Designing a minibinder against a Sulfitobacter phosphorelay protein

Target sequence: MDGRAAGVKDIVGSLPGIEKVRTRFLALLKERQGTIAHHAVTAWHSTDPKEVRNNLESAQNILHKISGTAGSLGFAPLGCAARDCENGIIDHIEGINGNMAAFPQEIINRLDMFISLSQSVLNSKA

Starting binder, 64 residues: MKRKSKVTSKAEKIKRLERLFEERVRDRLAKKKTPESLLQEELAFDKELREYFNKNGLGFFFFN

Backbone model:
């Protein structure tokens, strides 16, 4: 009677292939943070309310995807920061007096927090 | 120099975002990535991620 099982690593202690999925998520996160940054910068420089709205909505859509997946992959603080950014953008766009010419300080603060966490996550998996 | 106080960092945070995007553009050019190829990578990942989570019984973790 063999009392040990060596040489076989078919232990399901975590989901199979989860680290490969995490690596792909991080590679995409690197691209997504740059795209979000681009949209935020474009909105900040713009005097066209439609351009501001379109770029904030584009950033919000990307943040939504990150917030929906990050926690499942073990990046919960990143997911929460993405959700906070998304909610800040939604609140601004849906404001009754919609001042699209002003880029609210709260959105900038939440975006800065998200980028900081994103960079921290990316640096820990370099 | 004794004068150093800066109260707001709104414009400074925006410039940090500009630098981040410029770094991404340079890396994309170095790797010869086009906007179309980047879109295809994102679509492929979204599909693979859905399939992975569905296969492992975790499809409910995704929002559509």
């Amino acid at each position: 009677m063999d009392g040990r099982a060596a040489g076989v690593k078919d232990i399901v202690g975590s989901l199979p292939g989860i680290e490969k999925v995490r690596t792909r998520f991080l590679a995409l996160l690197k691209e997504r943070q740059g795209t979000i940054a681009h949209h935020a910068v474009t909105a900040w420089h713009s005097t066209d309310p439609k351009e501001v709205r379109n770029n904030l909505e584009s950033a919000q859509n990307i943040l939504h995807k990150i917030s929906g997946t990050a926690g499942s992959l073990g990046f919960a603080p990143l997911g929460c920061a993405a959700r906070d950014c998304e909610n800040g953008i939604i609140d601004h766009i849906e404001g009754i007096n919609g001042n699209m010419a002003a880029f609210p300080q709260e959105i900038i603060n939440r975006l800065d927090m998200f980028i900081s966490l994103s960079q921290s996550v990316l640096n820990s998996k370099a | 120099m004794k004068r150093k106080s800066k109260v707001t960092s709104k414009a400074e945070k925006i410039k940090r975002l500009e630098r981040l995007f410029e770094e991404r553009v340079r890396d994309r050019l170095a790797k010869k990535k086009t906007p179309e190829s980047l879109l295809q990578e994102e679509l492929a990942f979204d599909k693979e991620l859905r399939e992975y989570f569905n296969k492992n019984g975790l499809g409910f973790f995704f929002f559509n």

The site is mostly helical. The binder's first helix lies along target residues Q33 to H45 and Q105 to I115. Its second helix covers a greasy stretch that includes the target's L15, I18, V21, F25 and L28, with the target's charged R24, E31, R32 and K65 alongside. A phenylalanine-rich tail follows.

Every structure and binding outcome here comes from computation, and none has been measured. Each variant is compared with its parent, the best design up to that point.

1. The F62L variant is predicted to keep the affinity of the parent. F62, in the binder's tail, rests against target T69, whereas the smaller leucine finds no lasting partner. Elsewhere, binder R16 picks up a hydrogen bond to target S116. The ring's contact seems dispensable, and the starting design remains the parent.

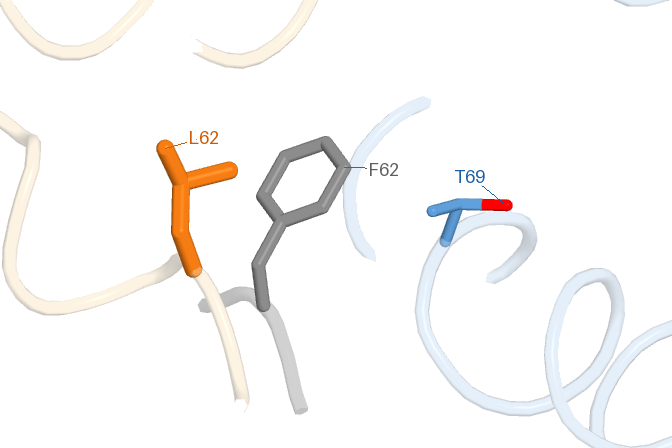
F62L beside target T69, with the old side chain gray, the new one orange and the target's residues blue. The close-ups each come from a single predicted structure, whose polar contacts are dashed; the description keeps to bonds found in a majority of the models.

2. For V25K, predicted binding is up. Neither valine nor lysine at this first-helix position holds a steady contact with the target. Nearby, binder L20 and F21 settle against target A37, while salt bridges from binder R24 to target E31 and from binder D46 to target R32 disappear. The helix may sit a little differently, but the contacts do not really explain the gain. V25K is carried forward.

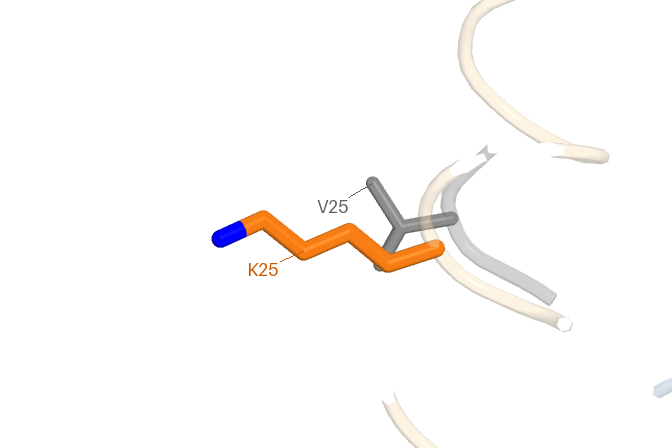
V25K, with no target residue near enough to draw.

3. The F61R change leaves modelled affinity about where it was. This tail phenylalanine touches target V8, and arginine, a poor match for a valine, makes no stable contact. Binder F53 and L58 also let go of target V12 and I11, so this hydrophobic edge appears to contribute little. The parent stays.

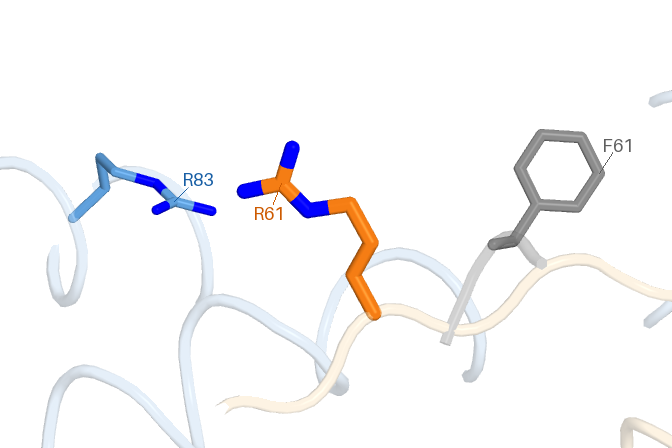
F61R with target R83, the old binder laid onto the new pose.

4. The R24W variant is expected to lose a great deal of affinity. Binder R24, on the first helix, lies against target K30 and G34 and hydrogen-bonds to Q33 and the K30 backbone. Tryptophan instead spreads over target E31, G34, T35 and H38, bonding to the E31 backbone, and binder R28 loses its hydrogen bonds to that backbone and to T35. The rigid indole probably crowds a polar spot and displaces its neighbour. We keep arginine.

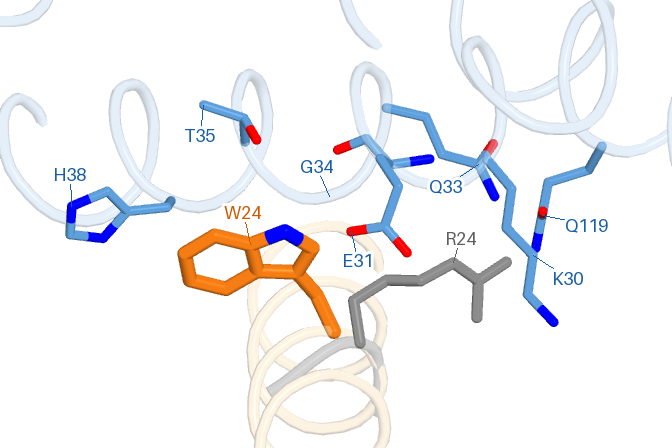
R24W among target K30, E31, Q33, G34, T35 and H38.

5. With Y52F, computed binding goes up. On the second helix, the tyrosine sits among target L15, G17, I18 and V21 and hydrogen-bonds to the backbone of P16 and I18. Phenylalanine gives up those bonds but keeps the same nonpolar neighbours, and binder E48 draws closer to target R24. A hydroxyl must shed water to enter such a site, and perhaps its bonds do not repay that cost. This variant becomes the parent.

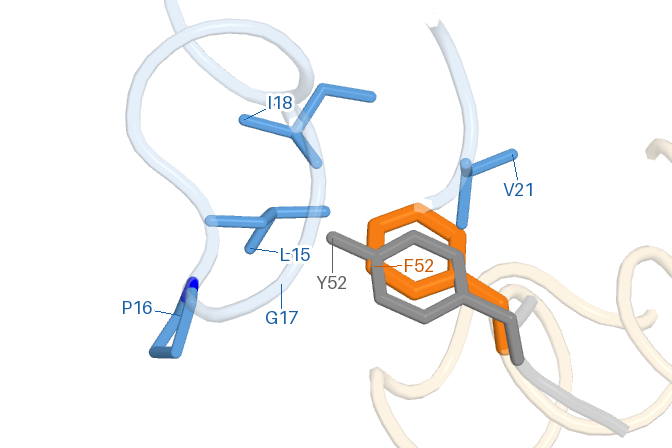
Y52F against target L15, P16, G17, I18 and V21.

6. The R24N change is predicted to spare affinity. Asparagine retains only the contact with target G34, giving up the arginine's hydrogen bonds to Q33 and the K30 backbone. Those bonds seem to be worth little, which suggests that the trouble with tryptophan was its bulk. With no gain, the change is not adopted here.

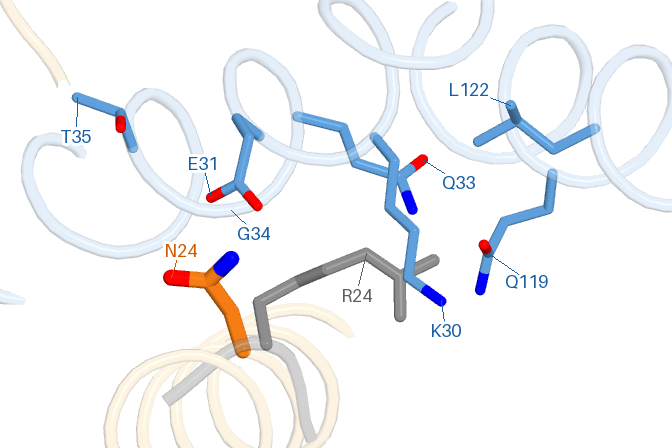
R24N near target K30, E31, Q33, G34 and T35.

7. The E42H variant loses affinity in the prediction. Binder E42, on the second helix, leans on target L28 and forms a salt bridge with R32. Histidine touches both, but is mostly neutral and cannot replace the charge pair. Binder D46 takes up a bridge to R32, apparently without making good the loss. Glutamate stays.

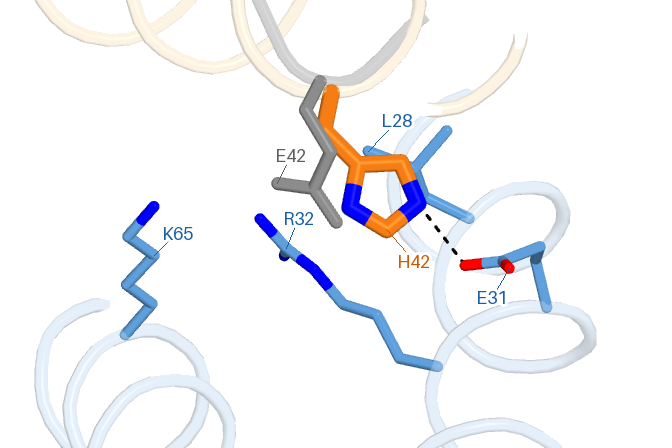
E42H with target L28, E31, R32 and K65.

8. For L20Y, modelled binding is down. The leucine, on the first helix, fits between target Q33, A37 and I115. Tyrosine keeps I115 but reaches toward Q119 and leaves the other two. The likely reading is that this recess suits a compact aliphatic side chain better than a long, flat ring. The parent is unchanged.

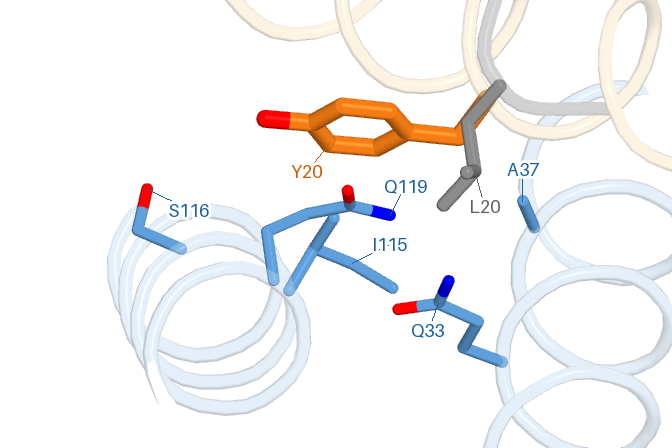
L20Y with target Q33, A37, I115, S116 and Q119.

9. The E42Y change compromises predicted affinity. Tyrosine lies across target L28, E31 and R32, but the glutamate's salt bridge to R32 is gone. Two different rings have now fallen short here, which points to the negative charge as the useful feature. E42 is retained.

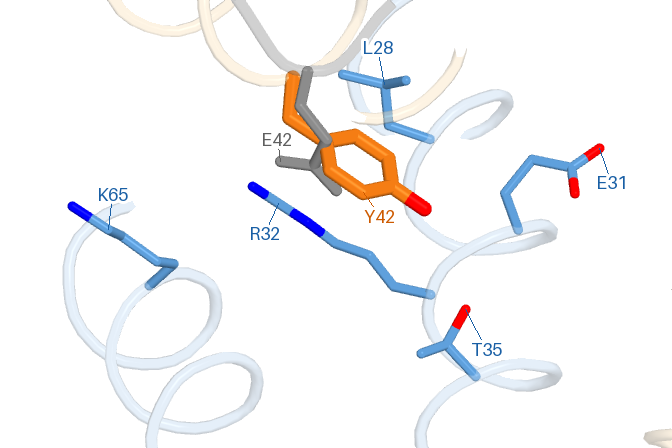
E42Y with target L28, E31, R32, T35 and K65.

10. The F45H variant is computed to lose affinity. Binder F45, in the middle of the second helix, nestles against target R24, F25 and L28, and histidine has the very same neighbours. The difference is presumably chemical, since a smaller, polar ring is a poorer partner for phenylalanine and leucine. Binder E42 also slips off target L28, though it gains a bridge to K65. We keep F45.

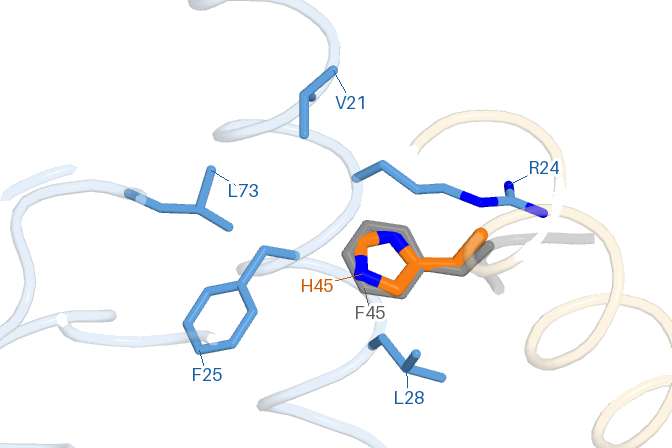
F45H among target V21, R24, F25, L28 and L73.

11. For I14V, K33R, E42V and E48Q together, predicted binding is sharply down. In the parent, I14 on the first helix touches target W44 and I108, and K33 in the connecting loop pairs with target E31. Binder E42 and E48 pair with target R32 and R24, respectively. The variant cannot be placed reliably on the target, so there are no new contacts to read. Removing two acids from a basic surface is a plausible cause, but no single change can be blamed. All four are dropped.

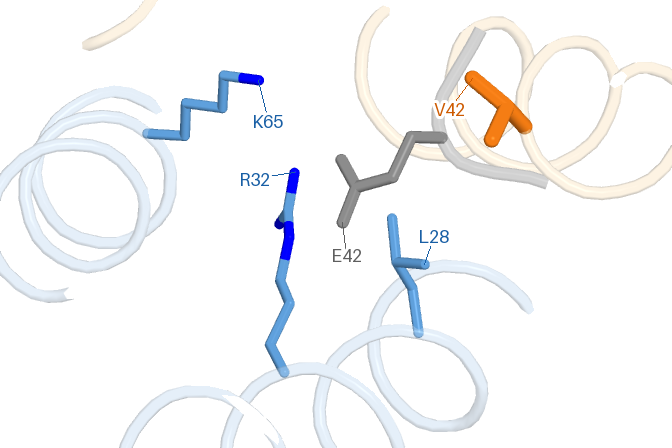
E42V with target L28, R32 and K65, the variant laid onto the earlier design's pose.

12. The combination of K4P, K10L, F21S and R24N boosts modelled affinity. Position 4, in the binder's leading loop, has no steady contact before or after. On the first helix, L10 meets target W44, Q105 and I108 as the lysine did, but without bringing a charge to a largely nonpolar patch. S21 keeps the phenylalanine's contact with target H38 and also touches A37. N24 stays by target G34 and trades the arginine's hydrogen bonds for one to E31, while binder E42 adds a bridge to target K65. R24N alone made little difference, and the credit cannot be divided among the four. All pass into the new parent.

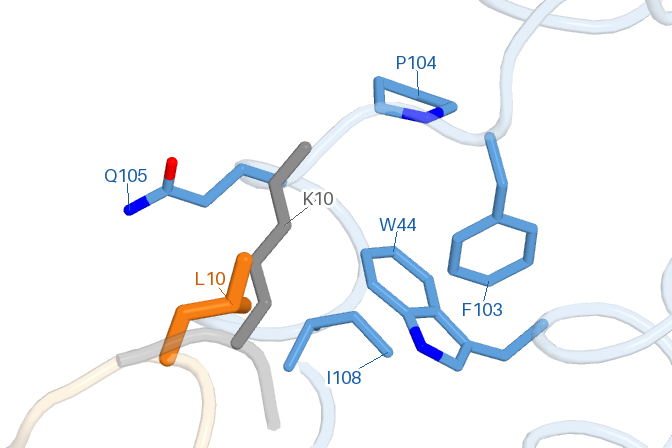
K10L with target W44, F103, P104, Q105 and I108.

13. On this parent, the E42H variant is predicted to lose affinity. The glutamate now bridges both R32 and K65 of the target. Histidine touches target L28, E31 and R32 and even hydrogen-bonds to R32, while binder D46 again steps in with a salt bridge. A hydrogen bond seems no substitute for an acid at this position, and E42 stays.

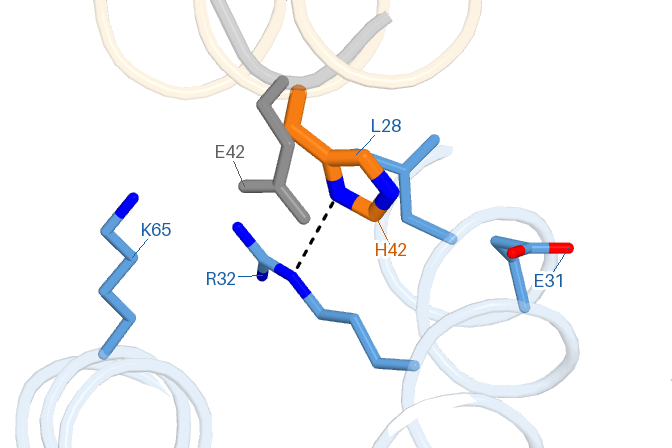
E42H beside target L28, E31, R32 and K65.

14. With S21N, E42Q, F52Y and L58F, computed binding falls steeply. N21 keeps the serine's contacts with target A37 and H38. Y52 restores the bonds to the target backbone at P16 and I18, and F58, in the tail, covers target V8, I11, V12 and L15, more than the leucine that only grazed this patch. Q42 stays near target L28 and R32 but forfeits both salt bridges, which pass to binder D46. Earlier variants make the lost acid and the restored hydroxyl the likeliest culprits, though neither is isolated here. The set is discarded.

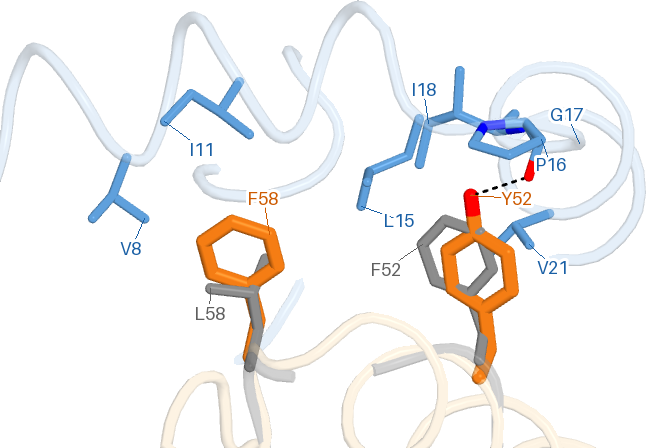
F52Y and L58F with target V8, I11, L15, P16, G17, I18 and V21.

15. Making L10Q, L17I, E18M and E42Q at once severely compromises predicted affinity. On the first helix, Q10 hydrogen-bonds to target Q105 but leaves W44, and I17 adds target L111 to the leucine's contact with A37. M18 only brushes target V41, W44 and H45, where glutamate lay against V41 and hydrogen-bonded to H45. Q42 swaps two salt bridges for a hydrogen bond to target R32, and binder R28 loses its bridge to target E31. Several of these losses could matter, and we cannot separate them. The parent stands.

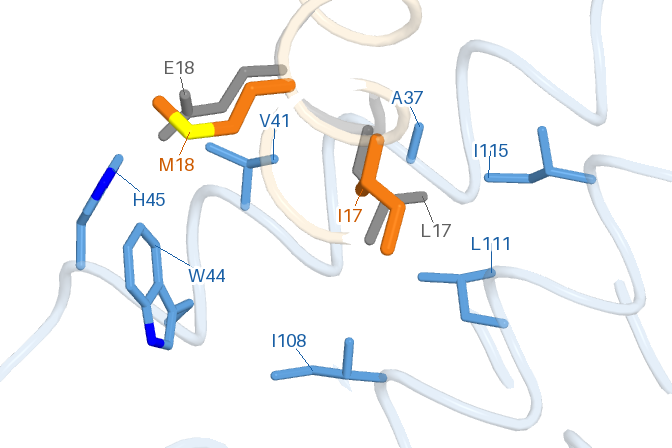
L17I and E18M with target A37, V41, W44, H45, I108, L111 and I115.

16. The L38K variant is expected to bind far more weakly. Binder L38, early in the second helix, lies against target E31. Lysine might seem a natural partner for that acid, but it forms no salt bridge and merely skims target T35. Binder R28 loses its hydrogen bond to T35, and binder E42 its bridge to target K65. Leucine probably supports this corner, where another positive charge would sit uneasily near binder R28 and K33. It is kept.

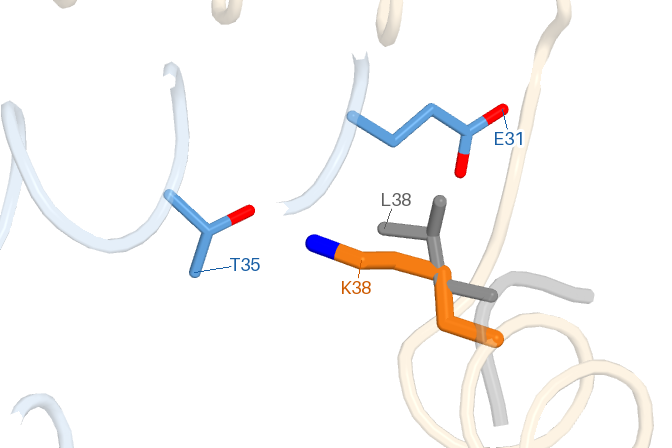
L38K with target E31 and T35.

17. For F63L, predicted binding is flat. This tail residue touched target G68 in the starting design, but has no steady contact in the parent, and leucine makes none either. The position seems to matter little, and the parent is retained.

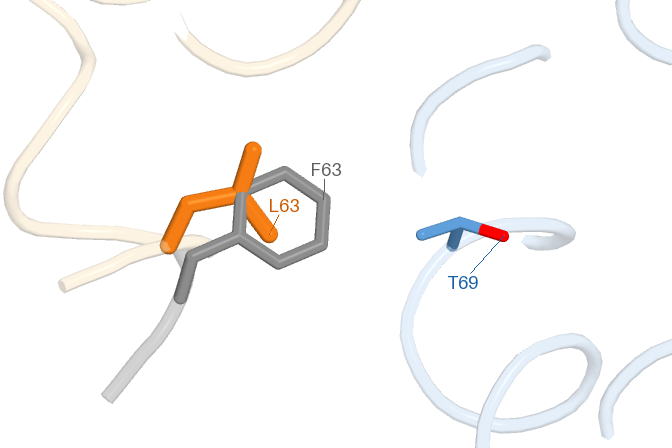
F63L near target T69.

18. The S5G change leaves modelled affinity essentially the same. Position 5 lies in the binder's leading loop, and neither residue engages the target consistently, so any added flexibility appears to have little effect. The change is not carried forward.

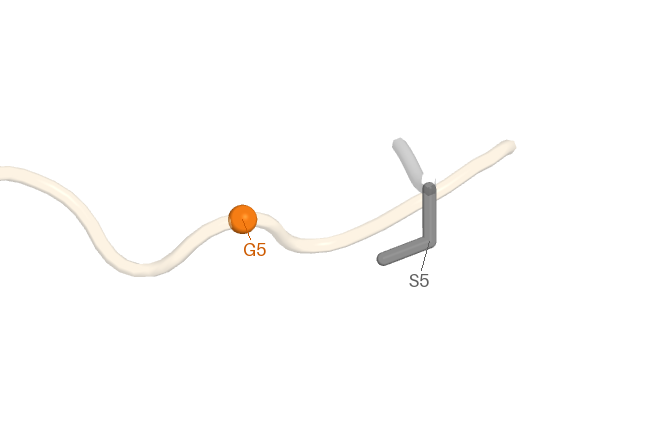
S5G, with the old binder laid onto the new pose and no target residue close enough to draw.

The best design is the one from variant 12, carrying K4P, K10L, F21S, R24N, V25K and Y52F. It is predicted to bind far better than the starting binder, and its interface is modelled with confidence.

Final sequence: MKRPSKVTSLAEKIKRLERLSEENKRDRLAKKKTPESLLQEELAFDKELREFFNKNGLGFFFFN

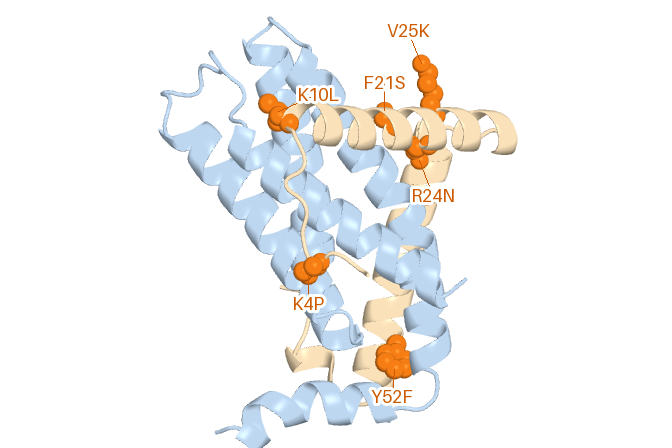
The final complex, with the target pale blue, the binder pale orange and the side chains that differ from the start as orange spheres.

On the second helix, the predictions favor nonpolar rings: phenylalanine at binder position 45 against target F25 and L28, and at 52 against target L15, I18 and V21. They also favor glutamate at 42, facing target R32 and K65, and leucine at 38, beside target E31. Every variant that replaced E42 had lower predicted affinity.

On the first helix, they favor leucine over tyrosine at 20, next to target A37 and I115, and accept arginine or asparagine at 24. The best design also has leucine at 10 by target W44, serine at 21 and lysine at 25. The first two were never tested alone, and the benefit of the third is unexplained. Binder R28 and K33 pair with target E31, and binder E48 with target R24, though their individual worth is unknown.

The changes to avoid, by these predictions, are removing the acid at 42, making the rings at 45 or 52 more polar, putting lysine at 38, and forcing tyrosine into 20 or tryptophan into 24. The single changes tried in the binder's two ends made little difference, so the target's demands appear to fall mainly on the two helices.